Target, a DUF4833 domain-containing protein from Flavobacterium: MAQKDCNAYRNGKFKLVDAASKTTYLIERKGKLQTESIVGTSDKLDFIVNWIDDCTYSLTPTPKTQEFLKSDLVVYTKIIGINAKELVLVTYIKDVPNSEIEMKVQIID
Starting binder, an antibody Fv with chains VH and VL: VH: QVQLVQSGGGLVKPGGSLRLSCAASGFTYYQASMSWIRQAPGKGLEWVSDIEVLSGKTEYADFVKGRLTISRDNVKNSMYLHMNSLRVEDTAVYYCARGVEFLTVWGQGTLVTVSA VL: EIVMTQSPGTLSLSPGETATLSCRASQMIKSSFFAWYQQRRGQAPRLLIYGASSRYTDTPDRFRGSGSGTDFILTISRLEPEDFAVYYCQYDYGYPYTFGQGTKLEIK

Folding the sequences together gives this model.
């Protein structure tokens, strides 16, 4: 697993599939914008991306996303694993214990 | 098909305790919230409690504060309702559900009966 | 606390007819946080309409949501046997989250 080439994924499309519910979450990162959505709905969550280091970025909800989520929380995501087909991500809230969530997302071409 | 698997219900005496469980396979989306909704026999839906998956922030209906506690375990992709000091009026089917804003995934329901 | 009041309590119709279900909020609410759920007998509820008028995945196009402010309508055209169920409205912007008391749609 090549964790050191995180720069290749500053842009890209990814998906998280919850096989039990058959719910697919799409994540598209392009420049300073990340859009997250559920396949089959019209709702989109937009975030401003700010890279802290090569493998860590913050997501700040846009005003529209803040209204939808009823939250202005800034979340941090670290890429902790990379292979040809997937990224392993840890998302957390800075300085909040027990906030970490690990997710495996598939890389979409 | 059932997308969230619930367990832990049953018959209990007033003043007793139960723990309800709600589990799913796979990964939980970090922006999700998880909820408990109850339905007394022949009655409508009543919101009980919410937890945000990432932050762990909780909300409770006024009628259950101090007696019921929601929690989650992100490693097990599970949510729990810890029920204490149960009363006859807590008799209901308890549903777990999750979603980002709206409840798009529901469990099958678990019956809790509180009777002397 | 915002109270959601549904009317009628029970609506008796035949297959093929059109049902009109009302939900009234006790004060102005944000339509984007309003939803309709269906509960068939012996089943868990399921989401039908979100954001007042958007159909969720697998909701047939005979289900139409409308309204804003305090008054919301669910219209079900060409009723099918599986549509005879209980319908709940919900608002989930502010605390506490509330459901309406339900409208039972039953076969005449």

Antibody residues are numbered sequentially along each chain. Every structure and every binding outcome described here comes from a structure prediction model; nothing has been measured.

The site on the target is a greasy strand surface ringed by charge. Strand residues L16, Y25, L45, F47, V75, T91, I101 and M103 offer mostly nonpolar packing, with E36 among them. Around them lie a short helical stretch (E67, F68, L69), the loop residues D43 and K70, and D18 on a neighboring strand. In the starting model, VH covers most of the strands: Y29 and Y30 in CDR-H1 both hydrogen-bond to E36, L54 in CDR-H2 packs on V75, T91, I93 and I101, and R98 in CDR-H3 pairs with D18. VL works the edge, where K30 forms a salt bridge with E67, F33 packs on F68, and Y50 and Y56 sit against T41.

The first variant makes two swaps in VH: Q to L at position 31 in CDR-H1 and L to I at position 54 in CDR-H2. Q31 only grazes E36, L45, F47 and L69, while L54 already packs on the strands. From what the model says, the pair likely enhances binding, and it becomes the incumbent. L31 now packs on F47 and L69, and I54 keeps its strand contacts while adding Y92 and S99. A nonpolar side chain probably suits the greasy surface under position 31 better than a polar one, though the two swaps are not separated.

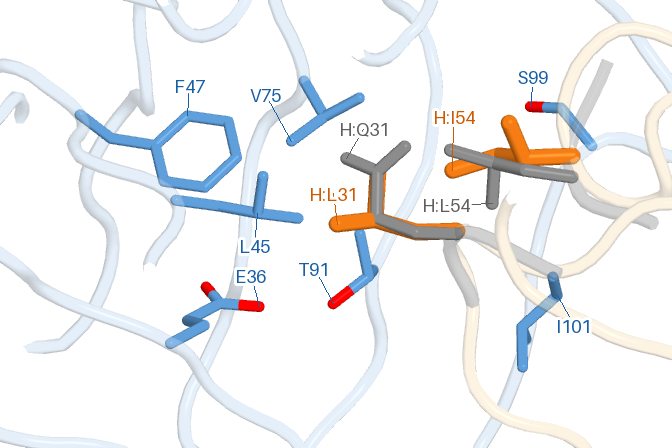
Close-up of VH Q31L and L54I, old side chains in gray, new ones in orange and target residues in blue, including F47, V75, T91 and I101. Only one of the repeated predictions is pictured each time, with dashes for its possible hydrogen bonds; some don't hold up in repeat predictions, and the text doesn't count them.

Next come three VH swaps: L to F at position 31, E to Y at position 52 and I to T at position 54. L31 packs on F47 and L69, E52 lies loosely near L73, and I54 is buried against the strands. In this variant, recognition of the target is predicted to be far poorer than in the incumbent, which stands. The model does not settle the variant on the target, so no new contacts can be read. Replacing I54 with smaller, more polar T may cost nonpolar packing, but the blame cannot be divided among the three.

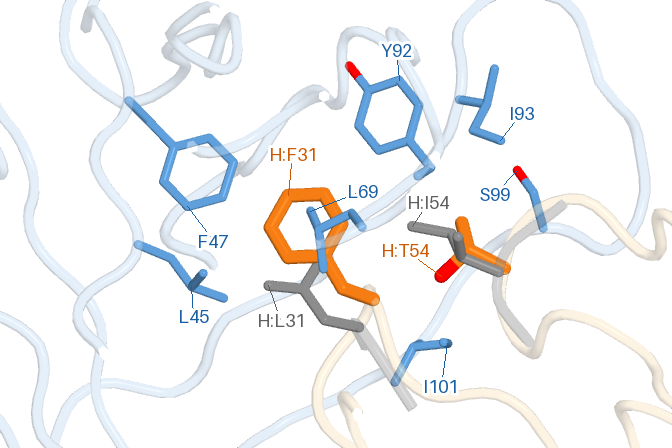
Close-up of VH L31F and I54T, laid onto the earlier design's pose, with target residues including F47, L69, Y92 and I101.

The following variant changes Y to A at position 30 of VH, in CDR-H1, and Y to I at position 50 of VL, a framework residue. Y30 hydrogen-bonds to E36 and packs on E36, V75, T91, I101 and M103; Y50 packs on T41 and hydrogen-bonds to the backbone of G40 and S42. Predicted binding of the target deteriorates sharply after these swaps, and the incumbent stays. Again there is no reliable placement to inspect. Both swaps remove an aromatic ring and a hydroxyl, which probably matters, but the result does not say which loss weighs more.

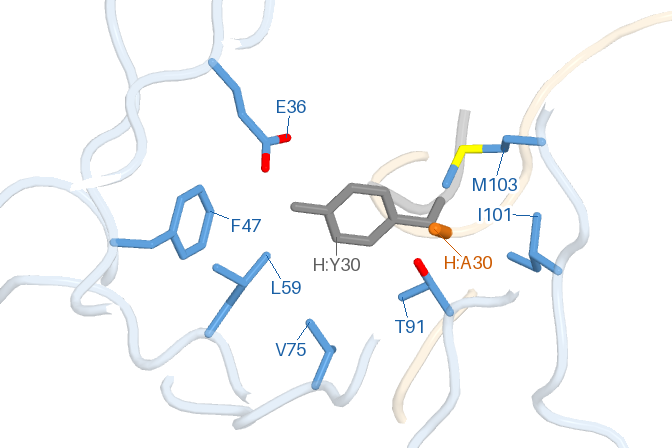
Close-up of VH Y30A, laid onto the earlier design's pose, with target residues including E36, V75, T91, I101 and M103.

A single swap follows: S to Y at position 55 of VH, in CDR-H2. S55 is small and makes only glancing contact with L73, I93 and V96. The S55Y variant is predicted to be a weaker binder than the incumbent, so S55 is retained. Y55 does pack on L69, S71, L73, V75 and I93, but elsewhere Y29 gives up L16, R72 loses its hydrogen bond to the backbone of N98, and E101 loses its salt bridge with K70. The bulkier side chain probably gains its own contacts at its neighbors' expense.

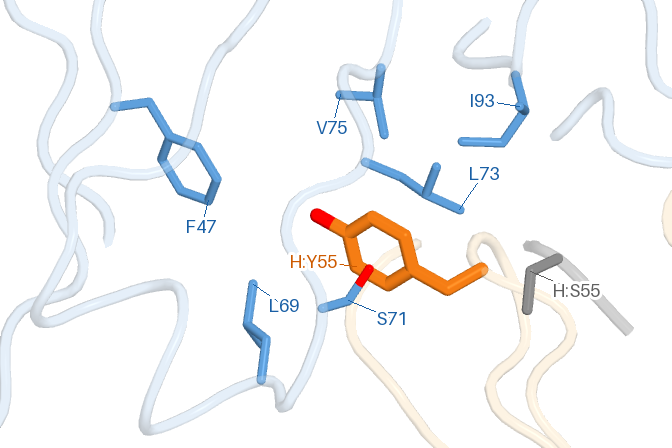
Close-up of VH S55Y with target residues including L69, S71, L73, V75 and I93.

Position 30 of VH returns, now Y to K, together with E to L at position 101 in CDR-H3. Y30 holds E36 and the strands around it; E101 packs on F68 and forms a salt bridge with K70. From what the model says, this pair likely diminishes binding by a wide margin, and the incumbent is unchanged. K30 forms a salt bridge with E36 and still packs on V75, T91 and M103, but loses I101. L101 keeps F68 and gives up the charge pairing with K70. Satisfying E36 with a positive charge evidently does not rescue the pair, perhaps because the aromatic ring is gone.

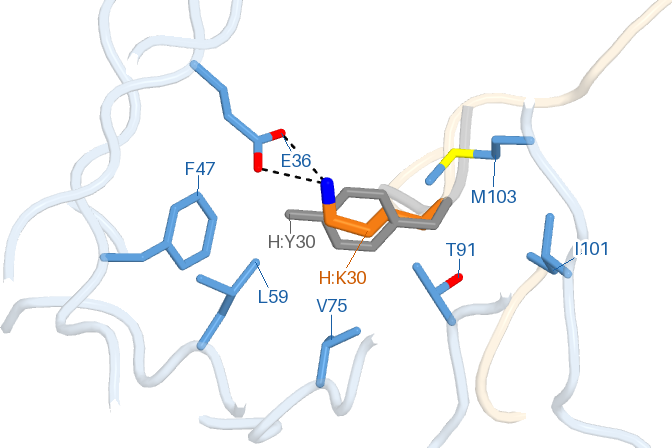
Close-up of VH Y30K with target residues including E36, V75, T91, I101 and M103.

Two arginines are tried next in VH: S to R at position 33 in CDR-H1 and F to R at position 102 in CDR-H3. Neither original residue has a steady contact with the target. In this variant, recognition of the target is predicted to improve over the incumbent, and both swaps are carried forward. R102 forms a salt bridge with D43 and packs on F68, while R33 finds no steady partner. The new opposite-charge pairing with D43 is the likeliest visible reason, although R33 cannot be ruled out as a contributor.

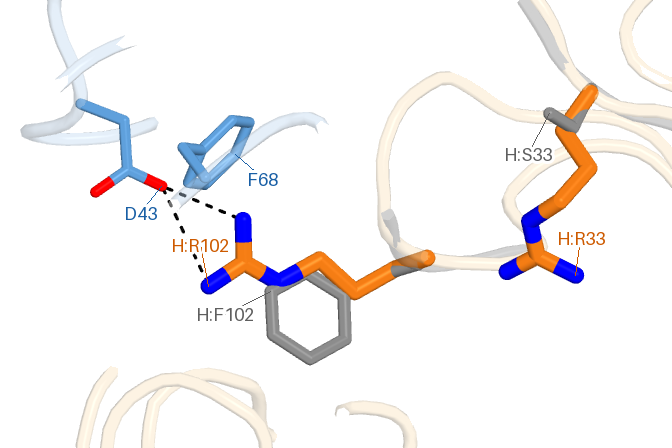
Close-up of VH S33R and F102R with target residues D43 and F68.

Attention moves to VL, with S to E at position 32 in CDR-L1. S32 has no steady target contact. Predicted binding of the target improves after this swap, and E32 joins the incumbent. It forms a salt bridge with K64 and packs on F68. Elsewhere, R33 of VH now hydrogen-bonds to the backbone of L69 and E52 of VH to S71, though E101 of VH loses its pairing with K70. A negative charge placed near a lysine is a plausible source of the gain.

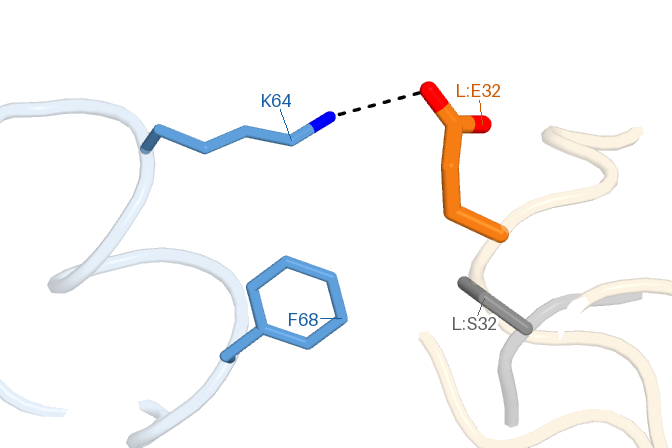
Close-up of VL S32E with target residues K64 and F68.

Three swaps come together in the next variant: V to L at position 53 of VH, in CDR-H2, and in VL E to N at position 32 and Y to G at position 95, in CDR-L3. V53 merely brushes I101, E32 holds K64 and F68, and Y95 packs on K70. The variant is predicted to be a far weaker binder than the incumbent, which remains in place. L53 still only brushes I101, while N32 and G95 have no steady contact. The whole pose also shifts. Losing both the charge at 32 and the ring at 95 probably hurts, but their shares remain unknown.

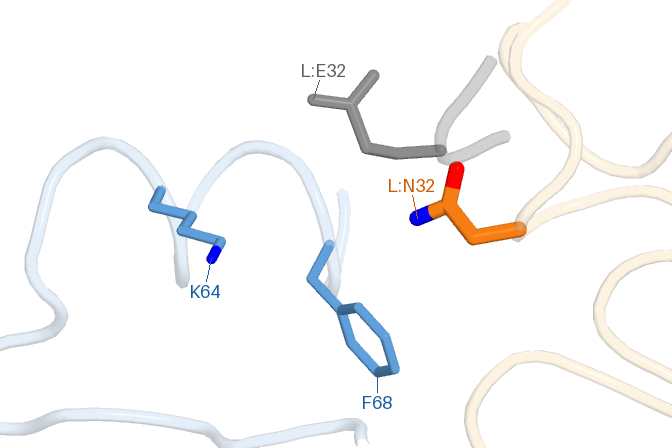
Close-up of VL E32N with target residues K64 and F68.

Another CDR-L3 tyrosine is tested alone: Y to G at position 93 of VL. Y93 packs on E67 and hydrogen-bonds to it. From what the model says, the swap likely diminishes binding, and Y93 stays. G93 offers only a faint touch on K70, and the salt bridge between E32 of VL and K64 disappears as well. With no side chain, glycine cannot replace the tyrosine's packing or its side-chain hydrogen bond, which probably accounts for at least part of the loss.

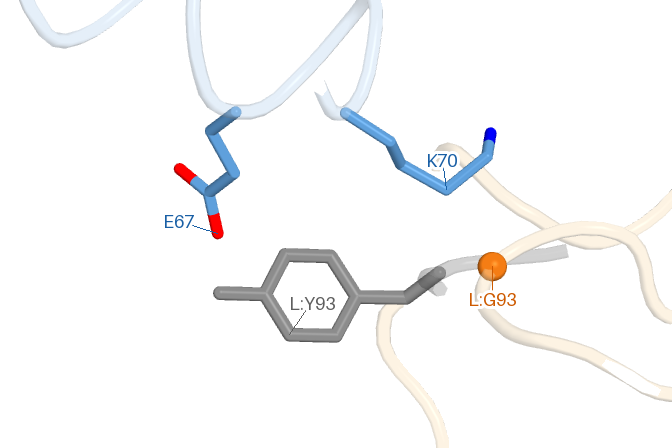
Close-up of VL Y93G with target residues E67 and K70.

The next variant combines Y to L at position 29 of VH, in CDR-H1, with D to N at position 92 and Y to F at position 95 of VL, both in CDR-L3. Y29 packs on Y25 and hydrogen-bonds to E36, D92 hydrogen-bonds to K70 through its own backbone, and Y95 packs on K70. Recognition of the target is predicted to be far poorer than with the incumbent, which is kept. No dependable pose emerges. Leucine cannot supply the hydrogen bond that Y29 gives E36, a likely cost, but the other two swaps may contribute.

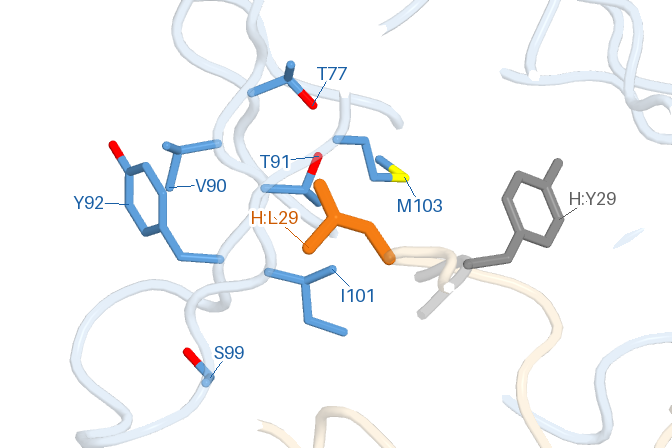
Close-up of VH Y29L, laid onto the earlier design's pose, with target residues including T91, Y92, I101 and M103.

Three swaps follow: A to D at position 32 in CDR-H1 and E to L at position 101 in CDR-H3 of VH, and G to P at position 94 in CDR-L3 of VL. A32 has no steady target contact and G94 barely reaches K70. E101 packs on L45 and F68, but now sits near D43, which carries the same charge. Predicted binding of the target improves, and all three swaps enter the incumbent. L101 keeps L45 and F68 and packs on D43 too; D32 and P94 gain no notable contact. Removing the repulsion with D43 is a reasonable explanation, though the trio is not separated.

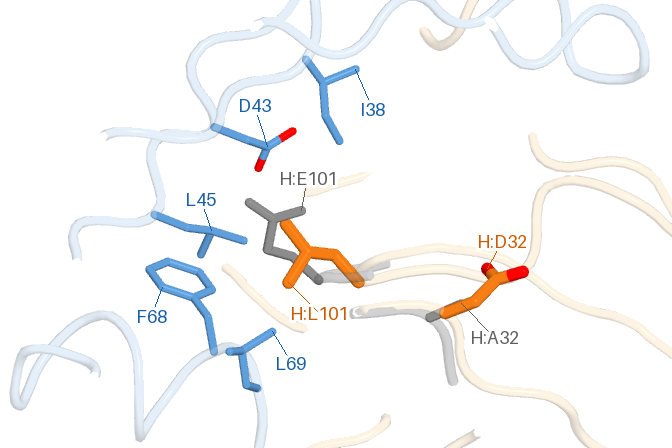
Close-up of VH A32D and E101L with target residues including D43, L45, F68 and L69.

A single hydroxyl is added next: F to Y at position 33 of VL, in CDR-L1. F33 packs on E67 and F68. The F33Y variant is predicted to be no different from the incumbent in binding, so F33 is kept. Y33 retains both packing contacts and adds a hydrogen bond to E67, while N74 of VH loses its packing on I101. The aromatic ring common to both versions is probably what counts here.

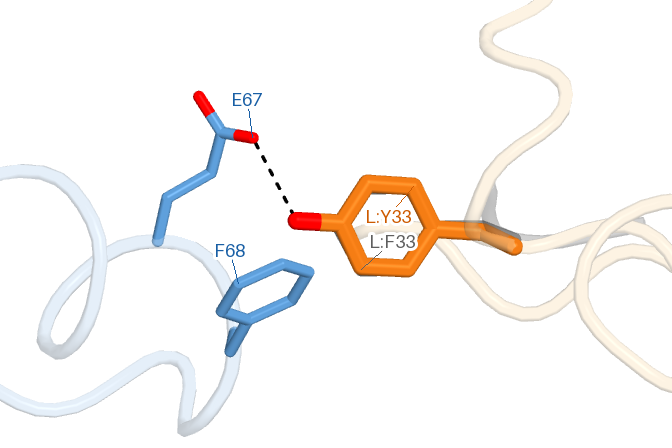
Close-up of VL F33Y with target residues E67 and F68.

The next variant pairs E to W at position 52 in CDR-H2 with R to N at position 102 in CDR-H3, both in VH. E52 hydrogen-bonds to S71, and R102 forms the salt bridge with D43. From what the model says, these swaps likely diminish binding, and neither is adopted. W52 packs on L69 and K70, but N102 has no steady contact, and R33 of VH now lies near K70, a like-charge pairing. Loss of the salt bridge with D43 is a likely contributor; the effect of W52 alone cannot be read.

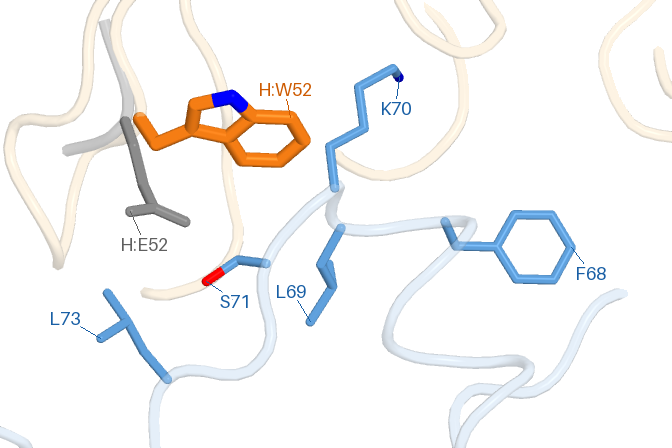
Close-up of VH E52W with target residues including L69, K70, S71 and L73.

Position 31 of VH comes back on its own, L to Y. L31 packs on F47 and L69. In the L31Y variant, recognition of the target is predicted to be poorer than in the incumbent, and L31 remains. Yet Y31 reaches more of the target: it keeps F47 and L69, adds S71, L73 and V75, and hydrogen-bonds to the backbone of L73. Nearby, F27 loses its packing on L16, V17 and D18, while T28 picks up contacts with L16 and D18. The contacts do not clearly explain the drop.

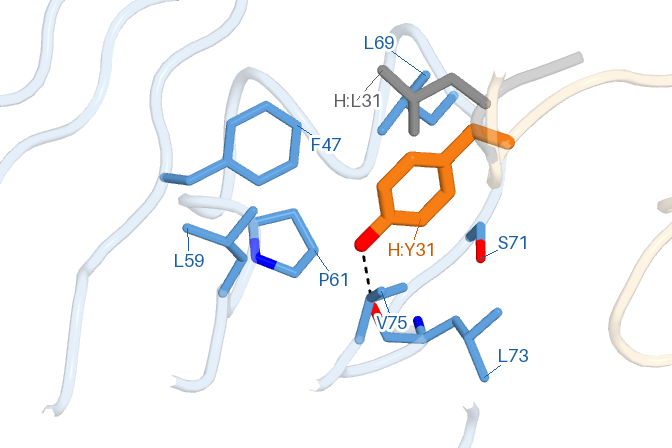
Close-up of VH L31Y with target residues including F47, L69, S71, L73 and V75.

Three further swaps are combined: Y to F at position 29 and S to N at position 55 of VH, and Y to V at position 97 of VL, in CDR-L3. Y29 packs on L16, Y25 and M103 and hydrogen-bonds to E36; S55 grazes L73 and I93; Y97 hydrogen-bonds to K70. Predicted binding of the target deteriorates, and the incumbent stands. F29 keeps all its packing but not the hydrogen bond, N55 packs on L73 and I93, and V97 hardly meets K70. The two lost polar contacts are a plausible cause, though N55 may also play a part.

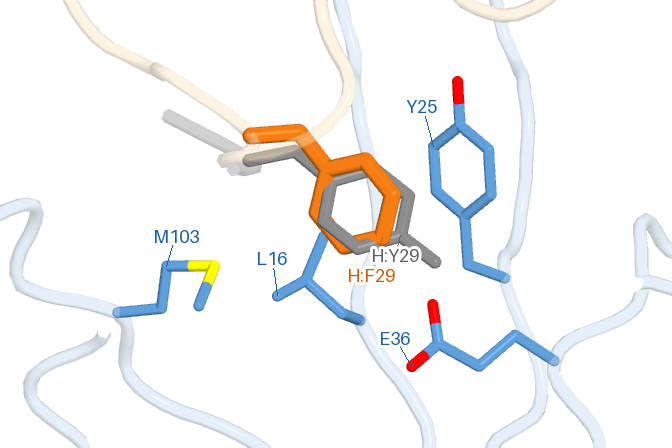
Close-up of VH Y29F with target residues L16, Y25, E36 and M103.

The last variant lengthens an acidic side chain in CDR-L3: D to E at position 92 of VL. D92 hydrogen-bonds to K70 through its backbone. The D92E variant is predicted to be no different from the incumbent in binding, so D92 is left alone. E92 makes the same backbone hydrogen bond. Since the contact does not depend on the side chain and the charge is unchanged, a neutral result is unsurprising.

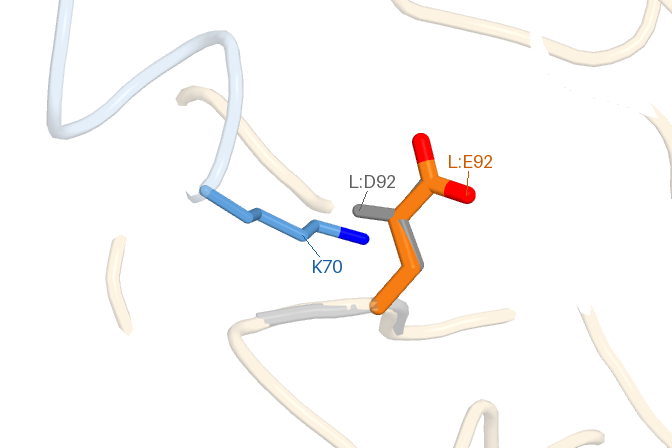
Close-up of VL D92E with target residue K70.

The best design is therefore the incumbent formed when D32 and L101 of VH and P94 of VL were added. It also carries L31, R33, I54 and R102 in VH and E32 in VL, and its predicted binding is far better than that of the starting binder.

Final design, VH and VL: VH: QVQLVQSGGGLVKPGGSLRLSCAASGFTYYLDRMSWIRQAPGKGLEWVSDIEVISGKTEYADFVKGRLTISRDNVKNSMYLHMNSLRVEDTAVYYCARGVLRLTVWGQGTLVTVSA VL: EIVMTQSPGTLSLSPGETATLSCRASQMIKSEFFAWYQQRRGQAPRLLIYGASSRYTDTPDRFRGSGSGTDFILTISRLEPEDFAVYYCQYDYPYPYTFGQGTKLEIK

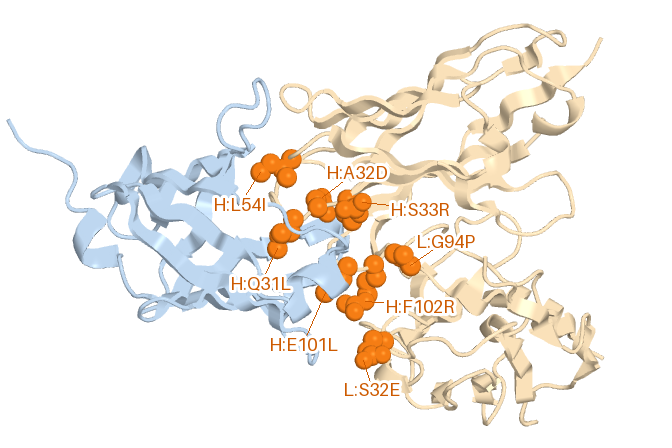
The whole final complex, with the target in pale blue, the binder in pale orange and the side chains that differ from the start as orange spheres.

The predictions favor a binder that covers the target's strands with a mix of nonpolar and tyrosine side chains. At VH 31, leucine is the best choice tried: tyrosine alone is worse despite extra contacts, and phenylalanine appears only in a failed combination. At VH 54, a branched nonpolar residue such as isoleucine fits the surface around T91 and I101; threonine appears only in that same failed combination.

E36 appears to want tyrosines at VH 29 and 30. Every replacement tried at either position accompanies a loss, including lysine at 30, which keeps a charge pairing with E36, and phenylalanine at 29, which keeps the packing. All of those swaps had company, so the lesson is strong in pattern but not isolated.

Around the rim, charge should be matched. The predictions favor arginine at VH 102 facing D43 and a negative residue at VL 32 near K64. At VH 101, leucine is present in both a large loss and a gain, so its value may depend on its surroundings; it does avoid placing a negative charge beside D43.

On the VL side, keep tyrosine at 93, where glycine alone is harmful, and an aromatic residue at 33, where phenylalanine and tyrosine serve equally. Tyrosines at 95 and 97 meet K70 and are best kept, though their replacements were tested only in company. At VL 92, aspartate and glutamate are interchangeable.

Finally, avoid bulk at VH 55, where tyrosine makes more contacts yet binds less well in the predictions. Contact count is a poor guide here; a new side chain must also leave its neighbors' contacts intact.